# Reading a binder's interface with a DnaA N-terminal domain

A tryptophan, with its broad double ring, sits amid the helices of this binding site, near other aromatic residues, an aspartate and the strand that ends the chain. The target is a DnaA N-terminal domain-containing protein from an unclassified Methylobacterium, and the sequence may be just one domain of it.

Target: MHVDESVSGGGGSGGGNGSTEAAAAWGRVKRRLRAELGEDVFASWFARLELDCVVGGTARLTVPTRFLKSWIESHYLDRVLNTFKAEVEEIGRIEVGVRGTTAPVRPTRSRRHASLTLS

Starting minibinder: QSYYDLSKLLHEVERKLRPIPDFSFTLTLRPDDDGTLYAILRINSGGKTRFYMIEIASRRRRSSRRSLRRALRRILRRVRRILRRFRRRR

A model of the two together, with the target as the first chain:
Amino acid sequence: MHVDESVSGGGGSGGGNGSTEAAAAWGRVKRRLRAELGEDVFASWFARLELDCVVGGTARLTVPTRFLKSWIESHYLDRVLNTFKAEVEEIGRIEVGVRGTTAPVRPTRSRRHASLTLS
Amino acid sequence: QSYYDLSKLLHEVERKLRPIPDFSFTLTLRPDDDGTLYAILRINSGGKTRFYMIEIASRRRRSSRRSLRRALRRILRRVRRILRRFRRRR
Repeated sequence: MHVDESVSGGGGSGGGNGSTEAAAAWGRVKRRLRAELGEDVFASWFARLELDCVVGGTARLTVPTRFLKSWIESHYLDRVLNTFKAEVEEIGRIEVGVRGTTAPVRPTRSRRHASLTLS
Repeated sequence: QSYYDLSKLLHEVERKLRPIPDFSFTLTLRPDDDGTLYAILRINSGGKTRFYMIEIASRRRRSSRRSLRRALRRILRRVRRILRRFRRRR
């Protein structure tokens, strides 16, 4: 395991890279979401969305309430995933948890596109 | 009583803002299990639907009527700003 760094320096990186890099990528993701959705939509749904960690191709995000978790999962999961992939190619999954609970967030498959039909 | 007052105010906002061609909206109150109260603004315009959320109150303690009035003003100001964008015509 320690041999990876002493061997020829391919650009490959293992899991568990620094949190600073993930935080910077998250900043870029938020900037793109704001540009795509506009200030008012972003302020409604994304301003309180925080990155917890990135592990094994999964970005774990958190929100302060169950309502916000459900809304993001139902309406924005695919957009968040695609935007994150554009910044970090290894991301294949998004998980959303609620801050202030001890229960782990189950991996959630990205829903197929948000419904185009209005309810 | 405070919930009733908020519903009445939201109804007045809906009544004052008349629909225009290819534009409609609704405003709904959504309480959460933790006592947080949201106002959800749904706008249909140009064949697209957008949803906006305004957090009204987080119930840690029973708060004063003054804090509820401030929340109502924030809702109205934000709703008016959002809807003004959809009312501009060129």

All structures here are modelled, so every effect on binding is a prediction rather than a measurement. Each candidate carries replacements in the binder and is compared with the parent, the best design up to that point.

## The second helix and the strands

Problem: Leu76, in the binder's second helix, has no lasting contact with the target. What does L76I do?

Solution: It is predicted to improve binding, and the candidate becomes the parent. Ile76 makes no stable contact either, but the binder repositions, bringing its Leu6 against target His113 and its Leu10 against Ala114 and Ser115. The branched side chain may act indirectly, through the binder's own packing.

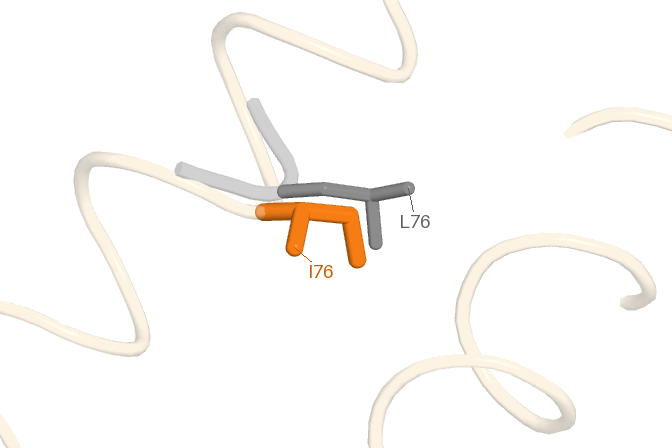
L76I, with the old binder overlaid on the new pose, shows the old side chain in gray and the new in orange; target residues, otherwise blue, are too distant to draw. Each close-up shows one of several predicted models, with close polar atoms joined by dashes; a bond that most other predictions lack is treated as absent in the text.

Problem: On the binder's first strand, Thr28 rests against target His113 and hydrogen-bonds to Ser115. On its third, Glu55 forms a salt bridge with target Arg48. How does T28H/E55Q fare?

Solution: Predicted affinity decreases. The binder moves, His28 finds no regular partner, and Gln55 only grazes Arg48. Losing either the hydroxyl or the charge could be responsible.

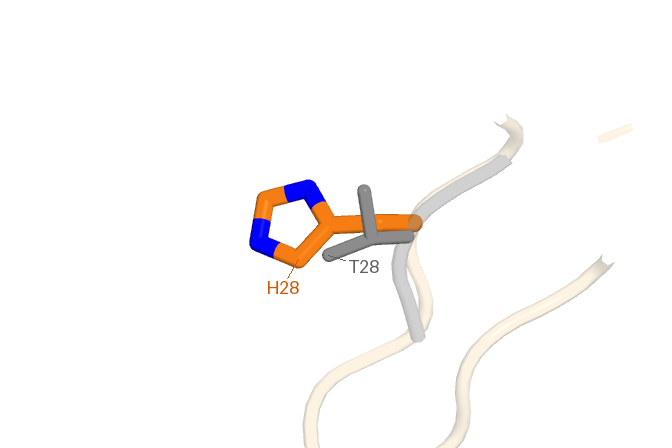
T28H, with the old binder overlaid on the new pose and no target residue in range.

## A loop and the target's terminal strand

Problem: The binder's Asp34 lies in a loop, with no consistent target partner. What follows from D34H?

Solution: The candidate is predicted to bind far worse. His34 brushes target Pro64 and Thr65, while binder Tyr38 loses its hydrogen bond to Thr65 and some first-helix packing disappears. The ring may disturb its neighbors, though such light contact hardly explains so large an effect.

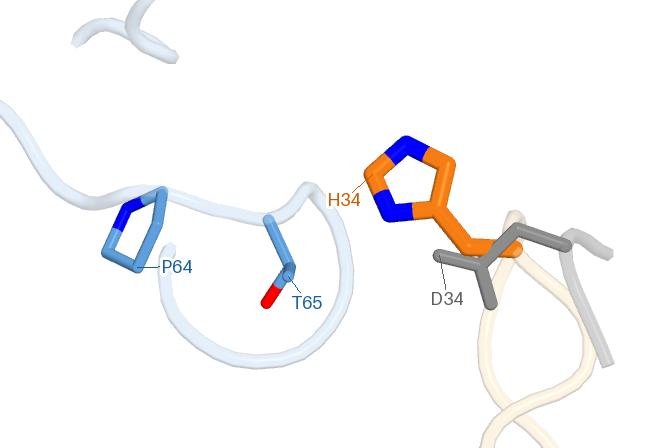
D34H beside target Pro64 and Thr65.

Problem: Leu10, in the binder's first helix, lies against target Ala114, Ser115 and Leu116. What happens with L10Q?

Solution: The replacement is predicted to be damaging. Gln10 keeps none of that packing, and binder Thr26 loses a hydrogen bond to target Thr117. A polar amide probably suits this largely nonpolar spot less well than leucine.

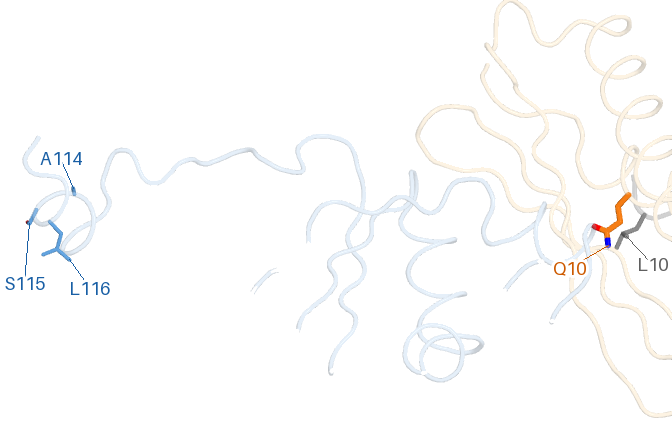
L10Q with target Ala114, Ser115 and Leu116.

Problem: Leu27, on the binder's first strand, hydrogen-bonds to target Leu116, backbone to backbone. Does the side chain matter, as in L27R?

Solution: Predicted affinity decreases sharply. The binder settles differently, and Arg27 lacks the bond. Leucine may hold the strand in a position that a long, charged side chain cannot maintain.

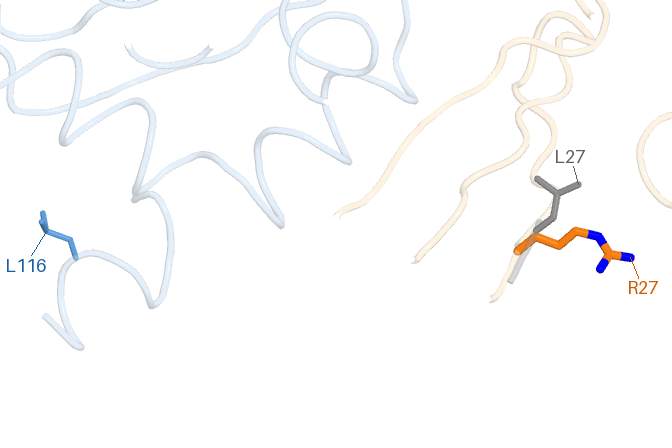
L27R near target Leu116.

## The aromatic patch and the nearby aspartate

Problem: On the binder's third strand, Tyr52 leans on target Asp40 and Val41. Met53 contacts target Ser44 and Trp45, and its backbone hydrogen-bonds to Ser44. What should we expect of Y52K/M53L?

Solution: The pair is predicted to impair binding severely. Yet Lys52 forms a salt bridge with Asp40, and Leu53 keeps methionine's contacts while adding target Phe67. Packing against Val41 is lost, but the contacts do not account for the size of the drop.

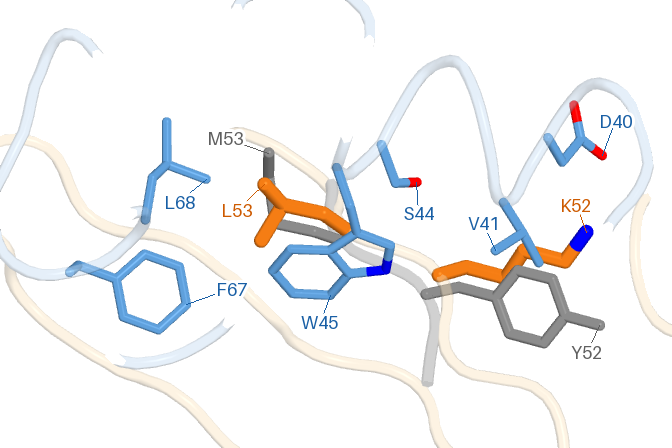
Y52K/M53L among target Asp40, Val41, Ser44, Trp45, Phe67 and Leu68.

Problem: On the binder's second strand, Tyr38 hydrogen-bonds to target Thr65 and touches Phe67, while Ile40 nestles against Phe67 and Trp71. What comes of Y38Q/I40R?

Solution: It is predicted to be highly damaging. The candidate cannot be placed reliably on the target, so its contacts are unknown. The aromatic surface plausibly needs nonpolar cover, though neither replacement can be blamed alone.

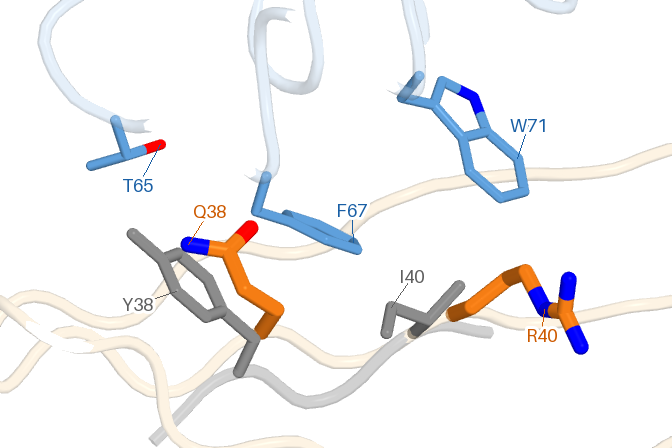
Y38Q/I40R with target Thr65, Phe67 and Trp71.

Problem: The binder's Arg30, on the first strand, lies along target Phe67 and His113. Its Arg85, in the second helix, forms a salt bridge with target Asp40. How does R30K/R85D compare?

Solution: This candidate is predicted to bind worse. In an altered pose, Lys30 keeps Phe67 but loses His113, and Asp85 sits near Asp40. Repulsion between these negative charges is a likely contributor, although it is not tested separately.

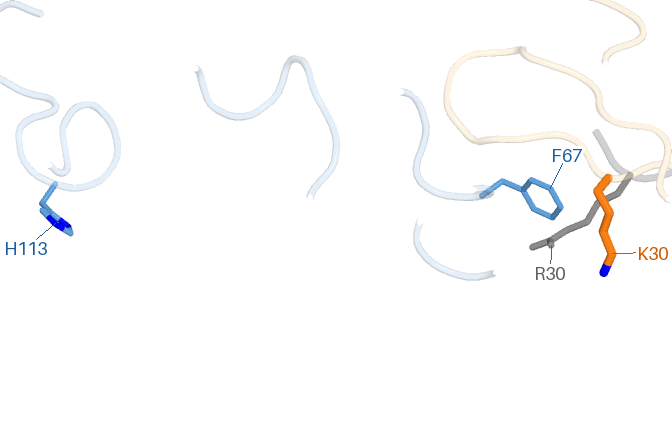
R30K with target Phe67 and His113.

## The first helix and the third strand

Problem: Val13, in the binder's first helix, has no persistent target contact in this parent. What is the effect of V13H?

Solution: It is predicted to diminish binding greatly. His13 also lacks a partner, but the binder moves, and its Leu6 and Leu10 lose packing along target His113 to Ser115. A larger, polar ring may unsettle the helix.

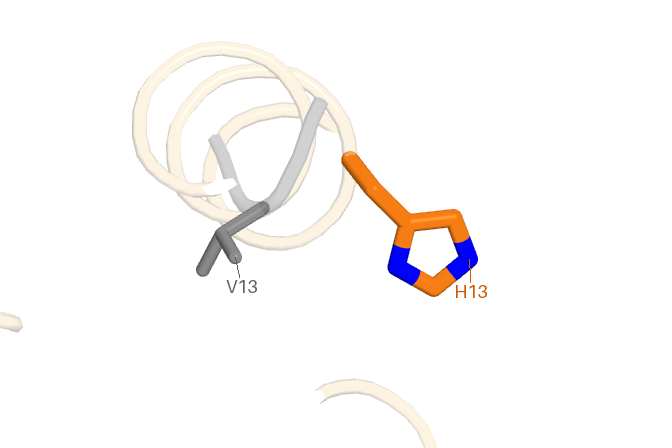
V13H, with the old binder overlaid on the new pose and no target residue nearby.

Problem: The binder's Ser24 meets target Ser119. Its Phe51, on the third strand, stacks against target Trp45 and Trp71 and makes a backbone hydrogen bond to Trp45. Where does S24P/F51A lead?

Solution: Predicted affinity decreases steeply. Pro24 merely skims target Leu118 and Ser119. Ala51 retains the hydrogen bond and Trp71 but no longer covers Trp45. Removing the ring probably leaves a gap, and proline may also distort the first strand.

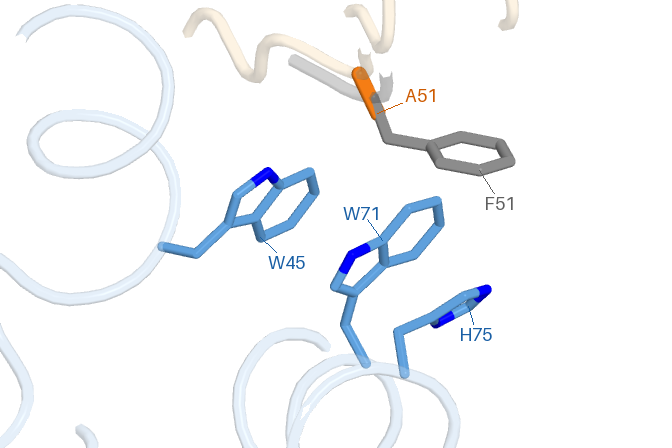
F51A with target Trp45, Trp71 and His75.

Problem: The binder's Met53 lies against target Ser44 and Trp45, and its Arg81 forms a salt bridge with target Asp40. What about M53E/R81Q?

Solution: The combination is predicted to bind much worse, and no trustworthy pose emerges. A carboxylate beside Trp45 could be costly, as could removing a positive partner from Asp40.

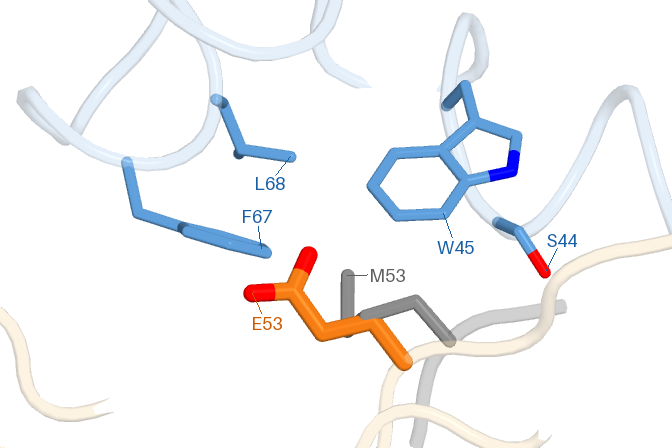
M53E, overlaid on the parent's pose, with target Ser44, Trp45, Phe67 and Leu68.

Problem: The binder's Asp34 still has no regular partner, and its Tyr52 contacts target Asp40 and Val41. What does D34H/Y52V do?

Solution: Together they are predicted to be advantageous, and both are carried forward. Val52 keeps tyrosine's partners, and His34 again brushes target Pro64 and Thr65. Binder Asp33 now engages target Thr65 and the Arg66 backbone, while Leu6 and Leu10 give up packing along target His113 to Ser115.

D34H alone is predicted to be very damaging in the same parent, so Y52V makes the difference when His34 is present. Perhaps the compact, strand-favoring valine lets the binder seat differently. Y52V is not tested alone.

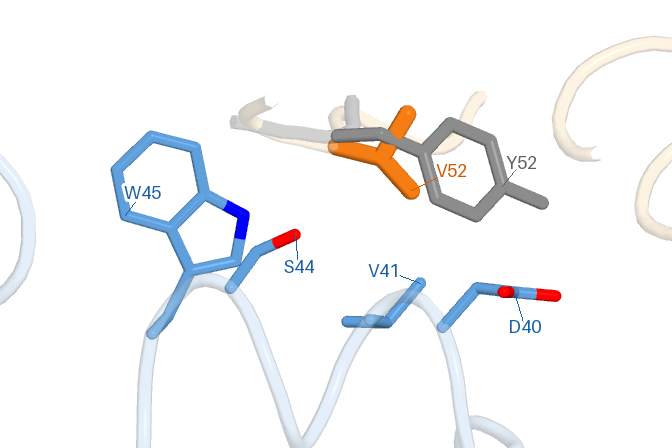
Y52V with target Asp40, Val41, Ser44 and Trp45.

## The first strand and the flanking helices

Problem: In the new parent, binder Leu27 still pairs with the backbone of target Leu116. What happens with L27P?

Solution: Proline is predicted to impair binding. The binder shifts and the pairing goes, as does the backbone bond from binder Phe25 to target Leu118. Proline has no amide hydrogen to donate, but arginine has one and also loses the pairing, so the absence of leucine may be the common cause.

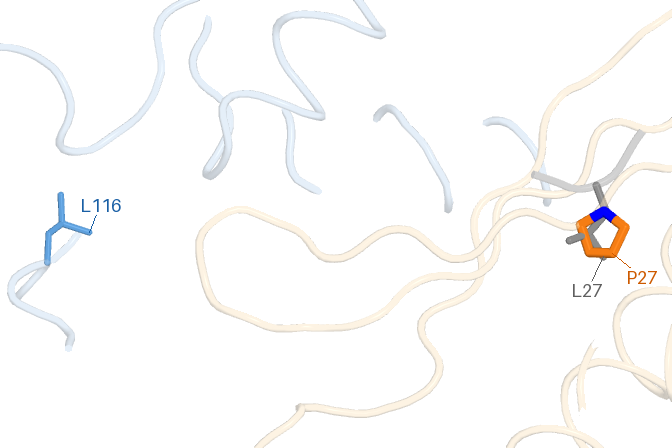
L27P near target Leu116.

Problem: Starting again from Leu27 and its bond to target Leu116, how does L27D fare?

Solution: It is predicted to bind worse. The same backbone bonds vanish, and binder Val13 and Glu14 leave target Leu116. Arginine, proline and aspartate together suggest that a hydrophobic side chain compatible with a strand supports this pairing.

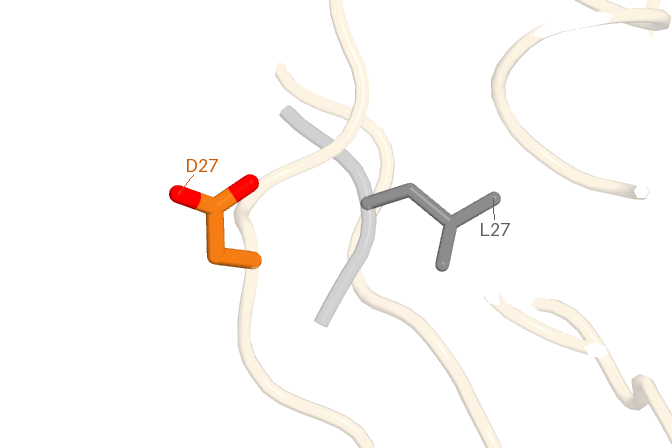
L27D, with the old binder overlaid on the new pose and no target residue within reach.

Problem: The binder's Tyr3, in the first helix, grazes target Arg112. Its Arg85 now hydrogen-bonds to the backbone of target Ala35 and Glu36 and rests against Gly38. What follows from Y3F/R85I?

Solution: The pair is predicted to diminish binding. Neither new residue holds a target contact. Isoleucine cannot make arginine's side-chain hydrogen bonds, which seems the larger loss, though Y3F may contribute.

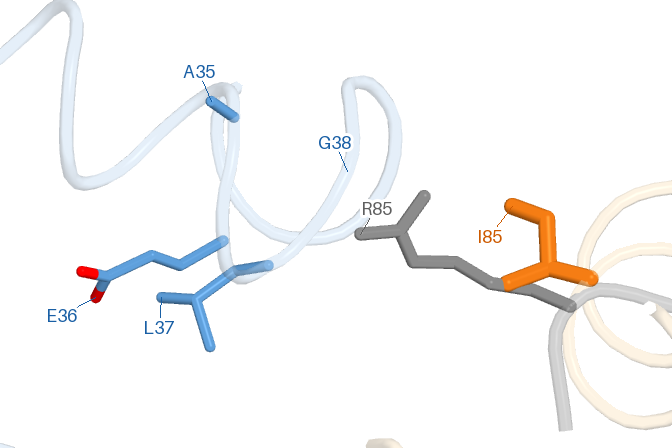
R85I with target Ala35, Glu36, Leu37 and Gly38.

Problem: Thr26, on the binder's first strand, lightly touches target Ser115, Leu116 and Thr117. What does T26S change?

Solution: It is predicted to be tolerated, with little difference, and the parent stays. Ser26 has no stable contact. As the binder moves, its Phe25 loses the bond to target Leu118, while its Arg85 and Phe86 engage target Asp40. These changes may offset each other.

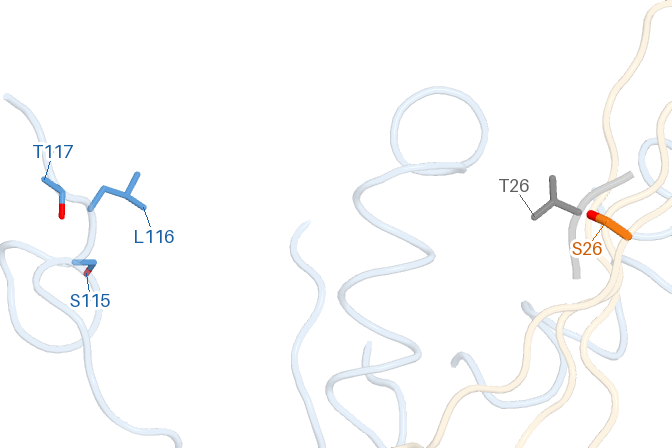
T26S with target Ser115, Leu116 and Thr117.

## Arginines on the binder's strands

Problem: The binder's Arg30 now makes only glancing contact with target Phe67. What comes of R30S?

Solution: Serine is predicted to boost binding, and this candidate becomes the parent. Ser30 hydrogen-bonds to target Arg111. A small, neutral side chain probably suits this arginine-rich loop better than a long, positive one.

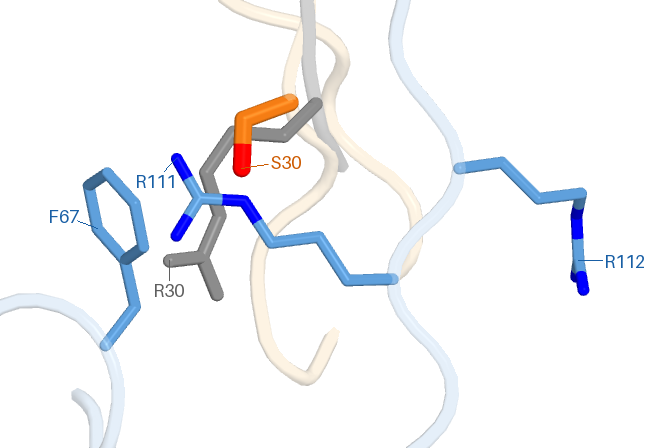
R30S with target Phe67, Arg111 and Arg112.

Problem: On the third strand, binder Arg50 contacts target Leu37 and Val41 and lies near target Arg79. Binder Met53 touches target Ser44, Trp45 and Phe67. How does R50Q/M53L compare?

Solution: Predicted affinity increases, and both replacements are kept. Gln50 retains Val41, and Leu53 preserves methionine's contacts, including the backbone bond to Ser44, although binder Val52 loses its packing. Relief of repulsion from Arg79 is a plausible reason, but neither replacement is isolated. The result also shows that Leu53 is workable, despite the earlier Y52K/M53L outcome.

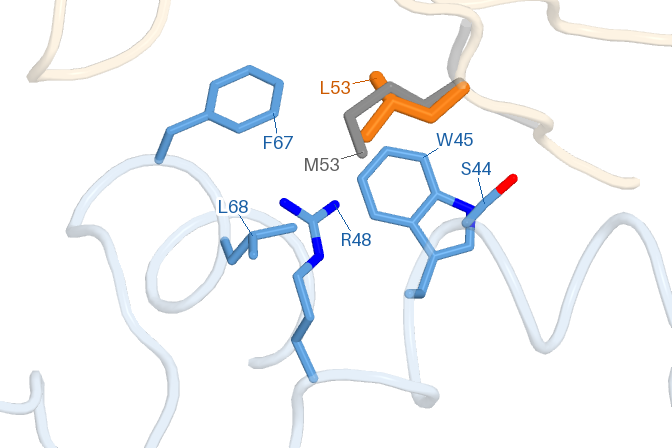
M53L with target Ser44, Trp45, Arg48, Phe67 and Leu68.

## What this target wants

The best design carries R30S/D34H/R50Q/Y52V/M53L/L76I. It is predicted to bind far better than the starting design, and its interface is modelled with confidence.

Final design: QSYYDLSKLLHEVERKLRPIPDFSFTLTLSPDDHGTLYAILRINSGGKTQFVLIEIASRRRRSSRRSLRRALRRIIRRVRRILRRFRRRR

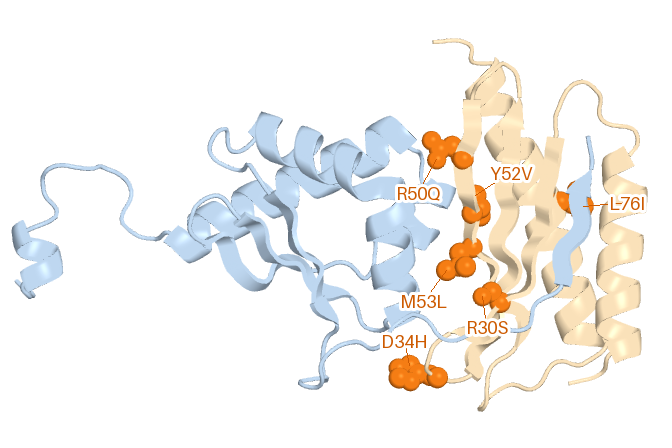
The final complex, with the target pale blue, the binder pale orange and the changed side chains as orange spheres.

The predictions favor nonpolar cover for the target's Trp45, Phe67 and Trp71, supplied by binder Tyr38, Ile40, Phe51 and Leu53. Candidates that include polar or much smaller residues at these positions are predicted to bind far worse, though each carries a second replacement.

They also favor a strand that pairs with the target's terminal strand. Binder Phe25, Leu27 and Leu29 bond to the backbone of target Leu118, Leu116 and Ala114, with binder Val13, Glu14 and Leu17 packed alongside. Leucine is preferred to charged residues or proline at binder position 27, leucine to glutamine at 10, and valine to histidine at 13.

Finally, they favor well-placed charge. Binder Arg78 and Arg81 meet target Asp40, and binder Arg85 bonds to the backbone of target Ala35 and Glu36. Small or neutral polar residues suit binder positions 30 and 50, near the target's arginines. Avoid acids facing Asp40, and treat His34 as favorable only in company with Val52.